User: The target is a histidine triad protein from Mycoplasmatota.

Target sequence: MDCIFCKIINNEIPSYKIYENDNVFAFLDIQPASEGHCIVIPKKHFKNFSECDDNYLKEVAIAKKQIVQILKDKLNPQGFNYLSNQEAIAGQSVFHYHEHIIPKYKENEGFILSANKVETKDVKSVYESLK

Starting nanobody, numbered sequentially along the chain: QVQLVESGGGMVQPGGSLRLSCAASGFTVGDNYMSWVRRAPGKGPEWVSYITPFEDTTLYADSVKGRFTISRDNAKNTLYLQMNSLKPEDTALYYCARISISVLSKSYWGQGTQVTVSS

A model of the two together, with the target as the first chain:
Amino acid sequence: MDCIFCKIINNEIPSYKIYENDNVFAFLDIQPASEGHCIVIPKKHFKNFSECDDNYLKEVAIAKKQIVQILKDKLNPQGFNYLSNQEAIAGQSVFHYHEHIIPKYKENEGFILSANKVETKDVKSVYESLK
Amino acid sequence: QVQLVESGGGMVQPGGSLRLSCAASGFTVGDNYMSWVRRAPGKGPEWVSYITPFEDTTLYADSVKGRFTISRDNAKNTLYLQMNSLKPEDTALYYCARISISVLSKSYWGQGTQVTVSS
């Protein structure tokens, strides 16, 4: 598989591993937004969130909870953001499903949320169209 | 601005050698996962080699092992690919890439340099 995350899981490419079990691997981002910024991935290759098997999704979620506790105990952040991008248009660069855990220490540092709001149909109309 | 400029491609006979260069600006080559990726006519992209910021660990696709060597010169902020024992199958457009594993940065590719191996 031509996937950099698969190579990291298989120890073909080194990483700063912080967590591993039978199904989940996690390692530090080498270009972190904040101290402790890490990446959590299933050990089986799925392109994105939508394609990931339910059992692996559950294992990733449980592992994130455990990793967050490690980060709380060691780094004492004030909060966290969790992010997964799906498709290139949304910022996905590696097509192996992954979850970012991004510790937050101060309000206007690290990962900052922003939105360029666009004009949309009224919410009730959208709701009706989703049925 | 991140910029990657490849050079050193050309025409060569089977068995010949070429050295590709990739001049980088806007970031430090030594601190990033860097890669050579190629695209043969009518085919999708194929990774060729990686070099990592972890003691310059290198990795190669099976099709090029023993023939190609990835390296970098941090003083010149330049990535290289030494290609020996070239085969017609190596004919492709070769790209230098900075591979992003973070949501906060994107992967970057250059324009590519053409390598043509033919009699």
């Amino acid at each position: 598989m031509d996937c950099i995350f698969c190579k990291i899981i298989n120890n073909e490419i080194p990483s700063y591993k912080i967590y591993e079990n039978d199904n989940v691997f996690a390692f530090l981002d080498i270009q972190p937004a904040s101290e402790g910024h890490c990446i959590v991935i299933p050990k089986k290759h799925f392109k994105n969130f939508s394609e990931c098997d339910d059992n692996y999704l559950k294992e990733v979620a449980i592992a994130k909870k455990q990793i967050v506790q490690i980060l709380k105990d060691k780094l004492n952040p004030q909060g966290f953001n969790y992010l997964s991008n799906q498709e290139a248009i949304a910022g996905q660069s590696v097509f192996h499903y992954h979850e970012h855990i991004i510790p937050k220490y101060k309000e206007n540092e690290g990962f900052i949320l922003s939105a360029n709001k666009v004009e949309t149909k009224d919410v009730k109309s959208v709701y009706e169209s989703l049925k | 601005q991140v910029q990657l400029v490849e050079s050193g491609g050309g025409m060569v006979q089977p068995g010949g050698s070429l050295r590709l260069s990739c001049a980088a600006s806007g970031f430090t080559v030594g601190d990033n996962y860097m890669s050579w990726v190629r695209r043969a006519p009518g085919k999708g992209p194929e990774w060729v080699s990686y070099i990592t910021p972890f003691e310059d660990t290198t990795l190669y696709a099976d099709s090029v092992k023993g023939r190609f060597t990835i390296s970098r010169d941090n003083a010149k902020n330049t990535l290289y690919l030494q290609m020996n024992s070239l085969k017609p199958e190596d004919t492709a457009l070769y790209y230098c890439a900075r591979i992003s594993i973070s949501v906060l940065s994107k992967s970057y590719w250059g324009q590519g340099t053409q390598v043509t191996v033919s009699s």

Model: Every structure and binding effect discussed here is a computational prediction, not a measurement.

User: The binder's F54, in CDR2, rests against target P14, S15, Y16 and I30. In the model, does F54I tighten or loosen the complex?

Model: It tightens the modelled complex, and this variant becomes the running best. I54 meets the same target residues, so the contacts alone don't explain the gain. A compact, branched hydrophobic group may fit this patch better than a ring.

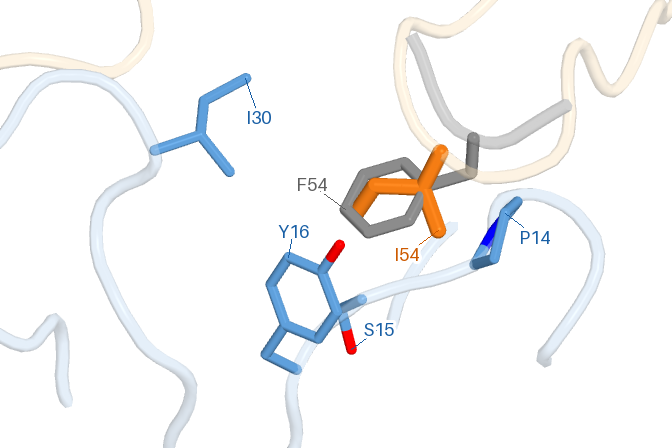
F54I beside target P14, S15, Y16 and I30, with the old side chain gray, the new one orange and target residues blue. Only one of the repeated predictions is pictured each time, with dashes for its possible hydrogen bonds; the description keeps to bonds found in a majority of the models.

User: In CDR3, S102 only grazes target D29, Q31 and H100. Explain what S102R does to binding.

Model: It impairs predicted binding, so serine stays. The variant cannot be placed reliably, which leaves its contacts unknown. Arginine may be too long for the space.

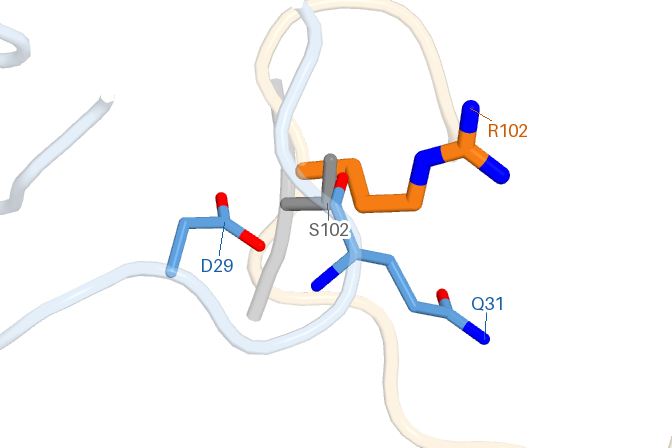
S102R with target D29 and Q31.

User: T57 in CDR2 lies against target P14. Is T57I predicted to strengthen or weaken binding?

Model: It is predicted to weaken it greatly, and the edit is dropped. No dependable bound arrangement emerges. Both side chains branch near the backbone, so threonine's hydroxyl or smaller size may be what matters.

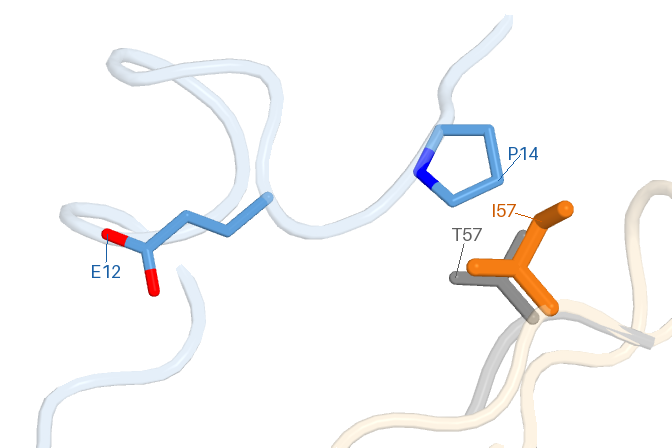
T57I with target E12 and P14.

User: S107 in CDR3 brushes target S93. Would swapping the running best for the S107N variant improve our hit?

Model: No, it's predicted to be a lateral change and isn't kept. N107 rests on target S93 and hydrogen-bonds to its backbone, while the binder's S100 backbone also bonds to S93. Binder I101 trades target I4 for I39, V103 gains target F111, and L104 leaves target A33. These gains and losses may cancel.

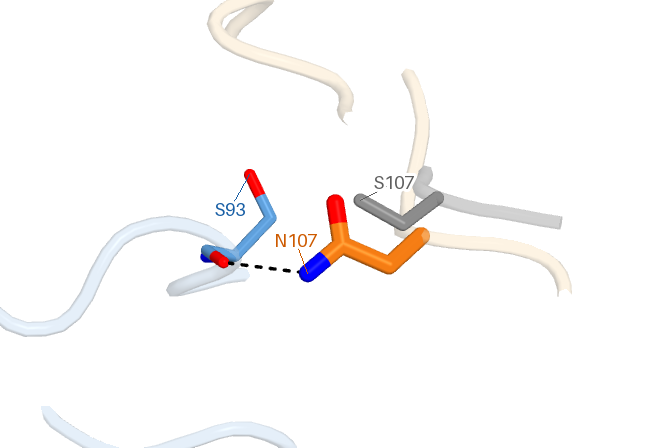
S107N with target S93.

User: T52 in CDR2 sits against target I13. Does T52R tighten or loosen the modelled complex?

Model: It loosens the modelled complex severely, so threonine remains. There is no trustworthy pose to inspect, but a long, positively charged side chain is plausibly hard to accommodate beside that hydrophobic residue.

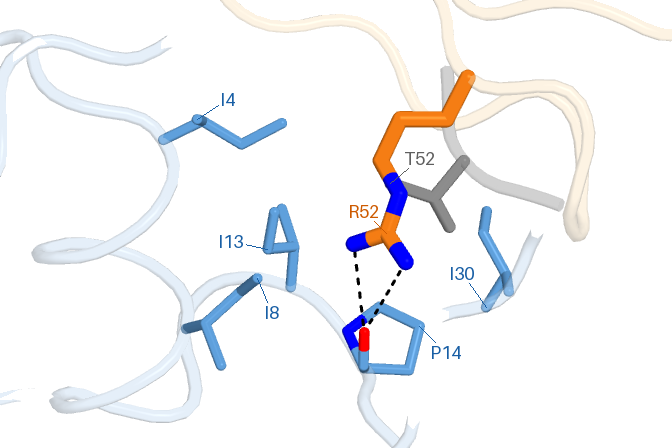
T52R with target I4, I8, I13, P14 and I30.

User: V103 in CDR3 contacts target L83 and H100. What does V103L do to binding?

Model: It greatly enhances predicted binding and joins F54I in the running best. L103 keeps those contacts, adds target H37 and F111, and hydrogen-bonds through its backbone to target D29. Binder S102 and S105 gain hydrogen bonds to target D29 and Q31 respectively, while the binder's D31 backbone loses its bond to Q31. Leucine's extra reach probably fills the pocket better and settles the loop.

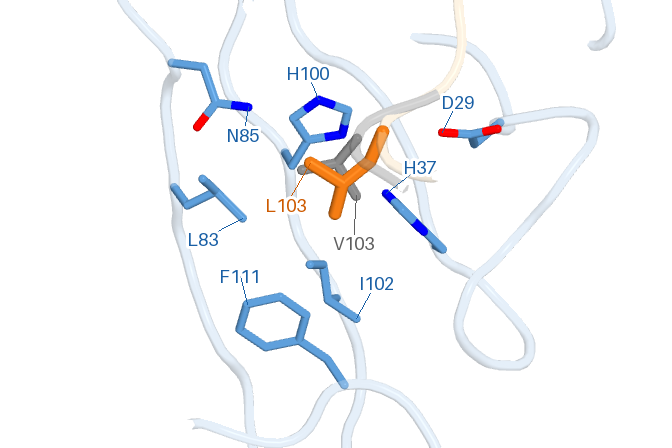
V103L with target D29, H37, L83, H100 and F111.

User: S100 in CDR3 lightly touches target S93 and V94. Is S100Y expected to strengthen or weaken binding?

Model: It is expected to weaken it sharply and is discarded. Tyrosine still only skims those residues. Binder S102 gains a hydrogen bond to the target's Q31 backbone, but L103 loses its backbone bond to target D29. The ring may displace the loop without adding useful packing.

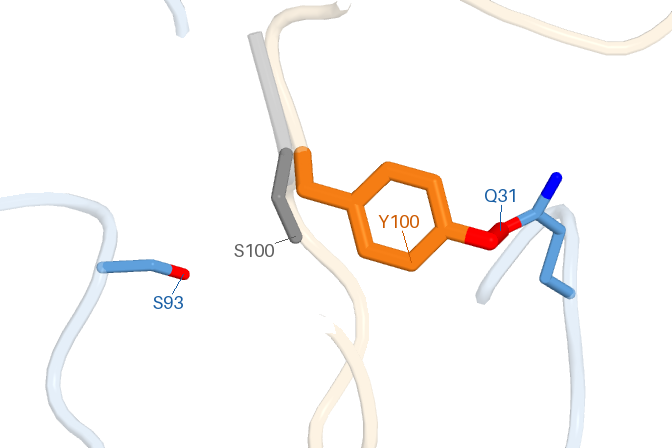
S100Y with target Q31 and S93.

User: Back at binder T52, which contacts target I13, would adopting T52D improve our hit?

Model: No, the prediction is a sideways move, and the running best stands. D52 contacts target P14 instead. Binder E55 also reaches P14, and binder Y33 hydrogen-bonds to its backbone. Since aspartate is tolerated, arginine's problem is probably its length or positive charge, rather than charge as such.

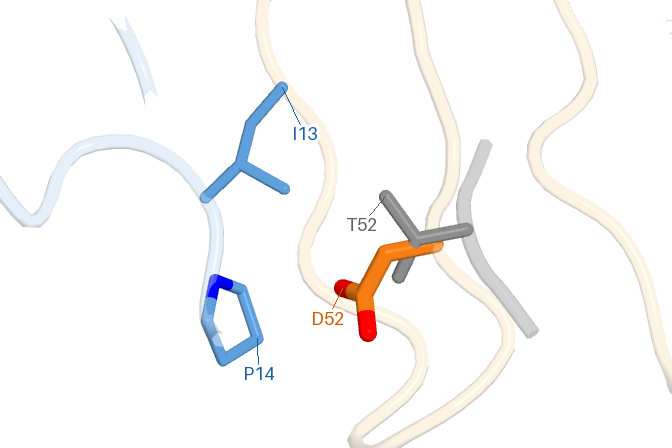
T52D with target I13 and P14.

User: The binder's I54 now lies on target P14, S15 and Y16. In the model, does I54D tighten or loosen the complex?

Model: It loosens the modelled complex drastically, so isoleucine stays. D54 makes no lasting target contact. Both phenylalanine and isoleucine cover this patch, suggesting that it needs a nonpolar partner, whereas a short carboxylate prefers water.

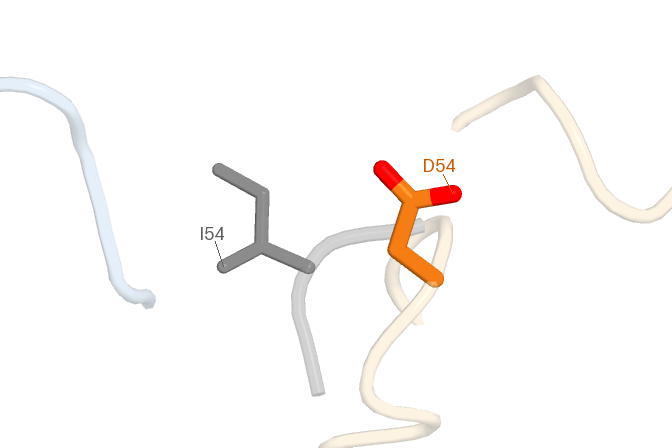
I54D, with the old binder laid onto the new pose and no target residue close enough to draw.

User: L104 in CDR3 leans on target A33. Explain what L104G does to binding.

Model: It leaves predicted binding about unchanged and isn't carried forward. Glycine has no persistent target contact, and binder S105 loses its hydrogen bond to target Q31. Neither interaction appears essential.

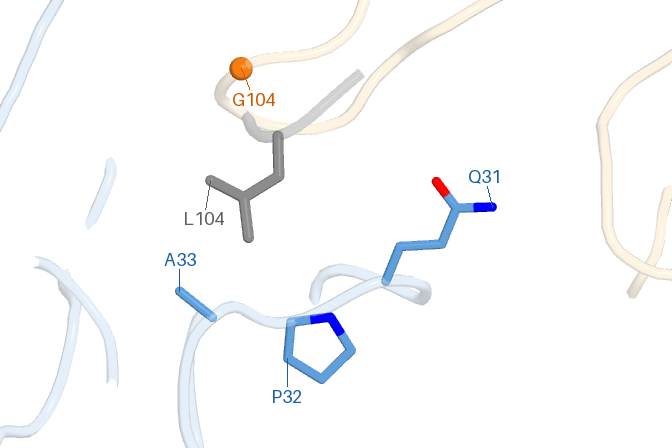
L104G with target Q31, P32 and A33.

User: Binder S100 has that faint contact with target S93 and V94. Is S100V predicted to strengthen or weaken binding?

Model: It is predicted to weaken it, so serine is retained. Valine makes the same marginal contacts, while the hydrogen bonds from the binder's L103 backbone to target D29 and from S105 to target Q31 disappear. Tyrosine also costs the D29 bond, suggesting that a small serine helps the loop sit properly.

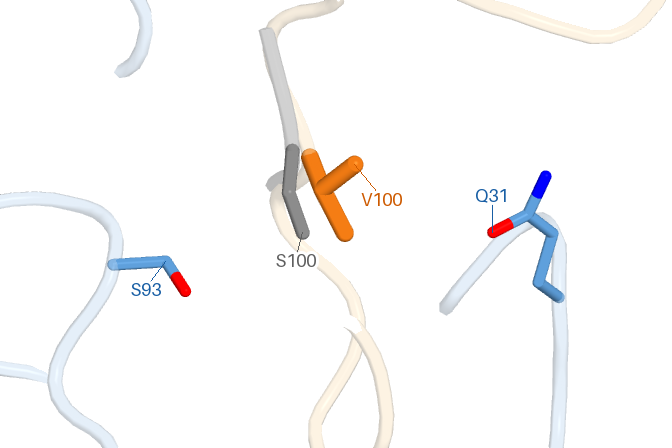
S100V with target Q31 and S93.

User: I101 in CDR3 nestles against target I4, F5 and V94. Would switching to the I101V variant improve our hit?

Model: No, the computed result is about level, and isoleucine stays. V101 holds on to target I4 and F5 and exchanges V94 for I30. This hydrophobic patch seems to accept either branched side chain.

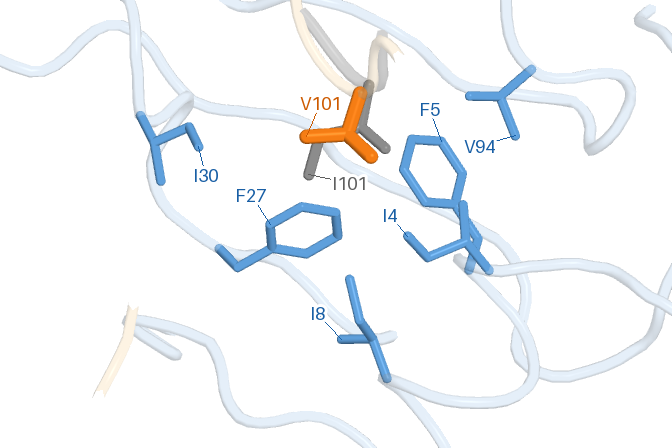
I101V with target I4, F5, I30 and V94.

User: Y50 in CDR2 hydrogen-bonds to target D2 and contacts target I4, K7 and I13. Does Y50L tighten or loosen the modelled complex?

Model: It tightens the modelled complex and enters the running best. L50 gives up those contacts for target M1. The binder's framework W47 moves from target K7 to M1, and binder E55 gains target P14. The smaller side chain may let its neighbours settle more favorably, though the contacts don't fully explain the gain.

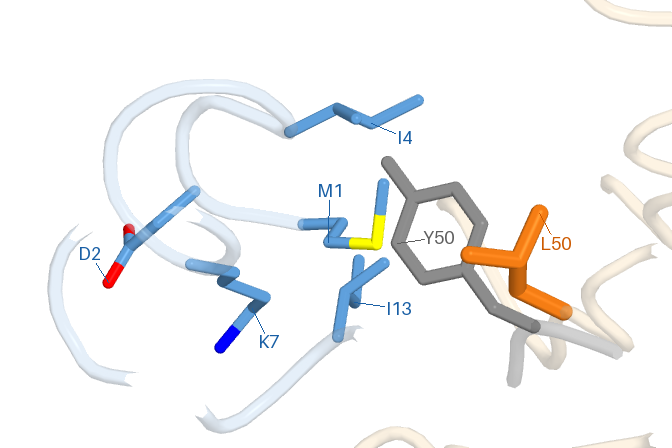
Y50L with target M1, D2, I4, K7 and I13.

User: V29 in CDR1 has no stable contact with the target. What does V29I do to binding?

Model: Predicted binding is essentially unchanged, and valine remains. I29 doesn't engage the target either, which probably explains the indifference.

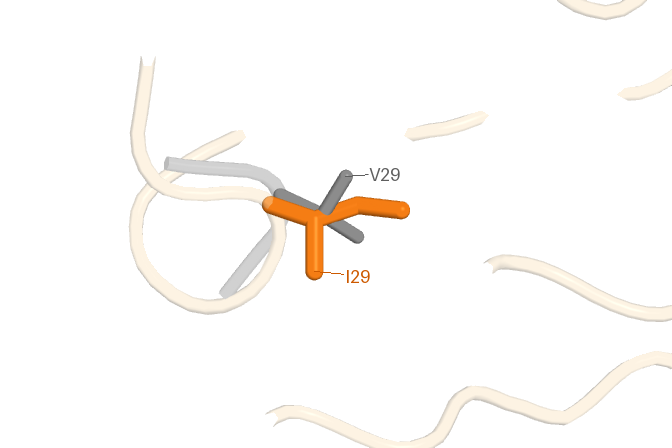
V29I, with no target residue near enough to draw.

User: I99 in CDR3 just reaches target I4. Is I99W predicted to strengthen or weaken binding?

Model: It is predicted to weaken it, and the edit is set aside. W99 lies against target M1. Its bulk might disturb how binder W47 and L50 meet that residue, but no lost contact confirms this.

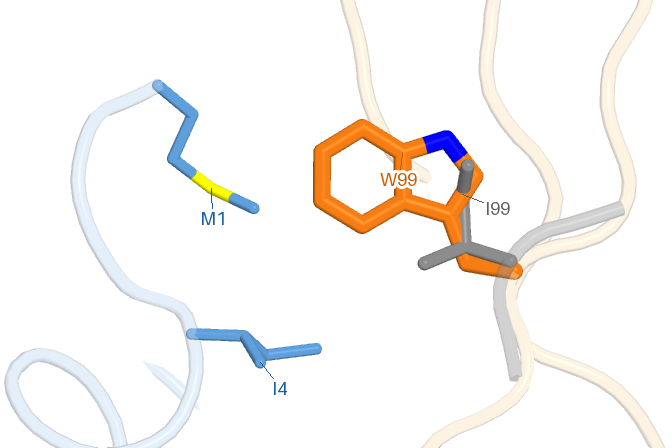
I99W with target M1 and I4.

User: Which design is best overall, and what does this target want from a binder?

Model: The best is Y50L+F54I+V103L, predicted to bind far better than the start, with a confidently modelled interface.

Its sequence: QVQLVESGGGMVQPGGSLRLSCAASGFTVGDNYMSWVRRAPGKGPEWVSLITPIEDTTLYADSVKGRFTISRDNAKNTLYLQMNSLKPEDTALYYCARISISLLSKSYWGQGTQVTVSS

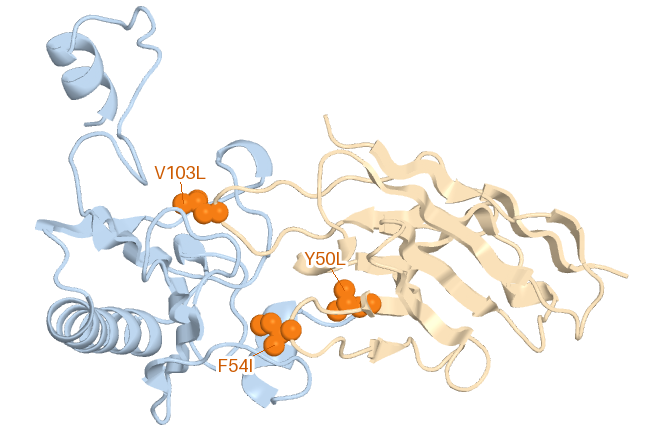
The whole final complex, with the target pale blue, the binder pale orange and the side chains of Y50L+F54I+V103L as orange spheres.

The predictions favor well-fitted aliphatic side chains in CDR2 and CDR3. Leucine at binder position 103 brings the largest gain, reaching target H37, L83, H100 and F111. Position 54 needs a hydrophobic group, preferably isoleucine, against target P14, S15 and Y16. Position 50 does better with leucine, beside target M1, and 101 accepts isoleucine or valine against target I4 and F5.

Around these, the predictions favor keeping small polar residues: binder S100, S102 and T57, with S102 and the L103 backbone hydrogen-bonding to target D29. Position 52 takes threonine or aspartate, while the edits at 29, 104 and 107 make little difference.

They disfavor arginine at binder 52 or 102, aspartate at 54, isoleucine at 57, tryptophan at 99, and valine or tyrosine at 100. Added hydrogen bonds alone do not ensure better predicted binding.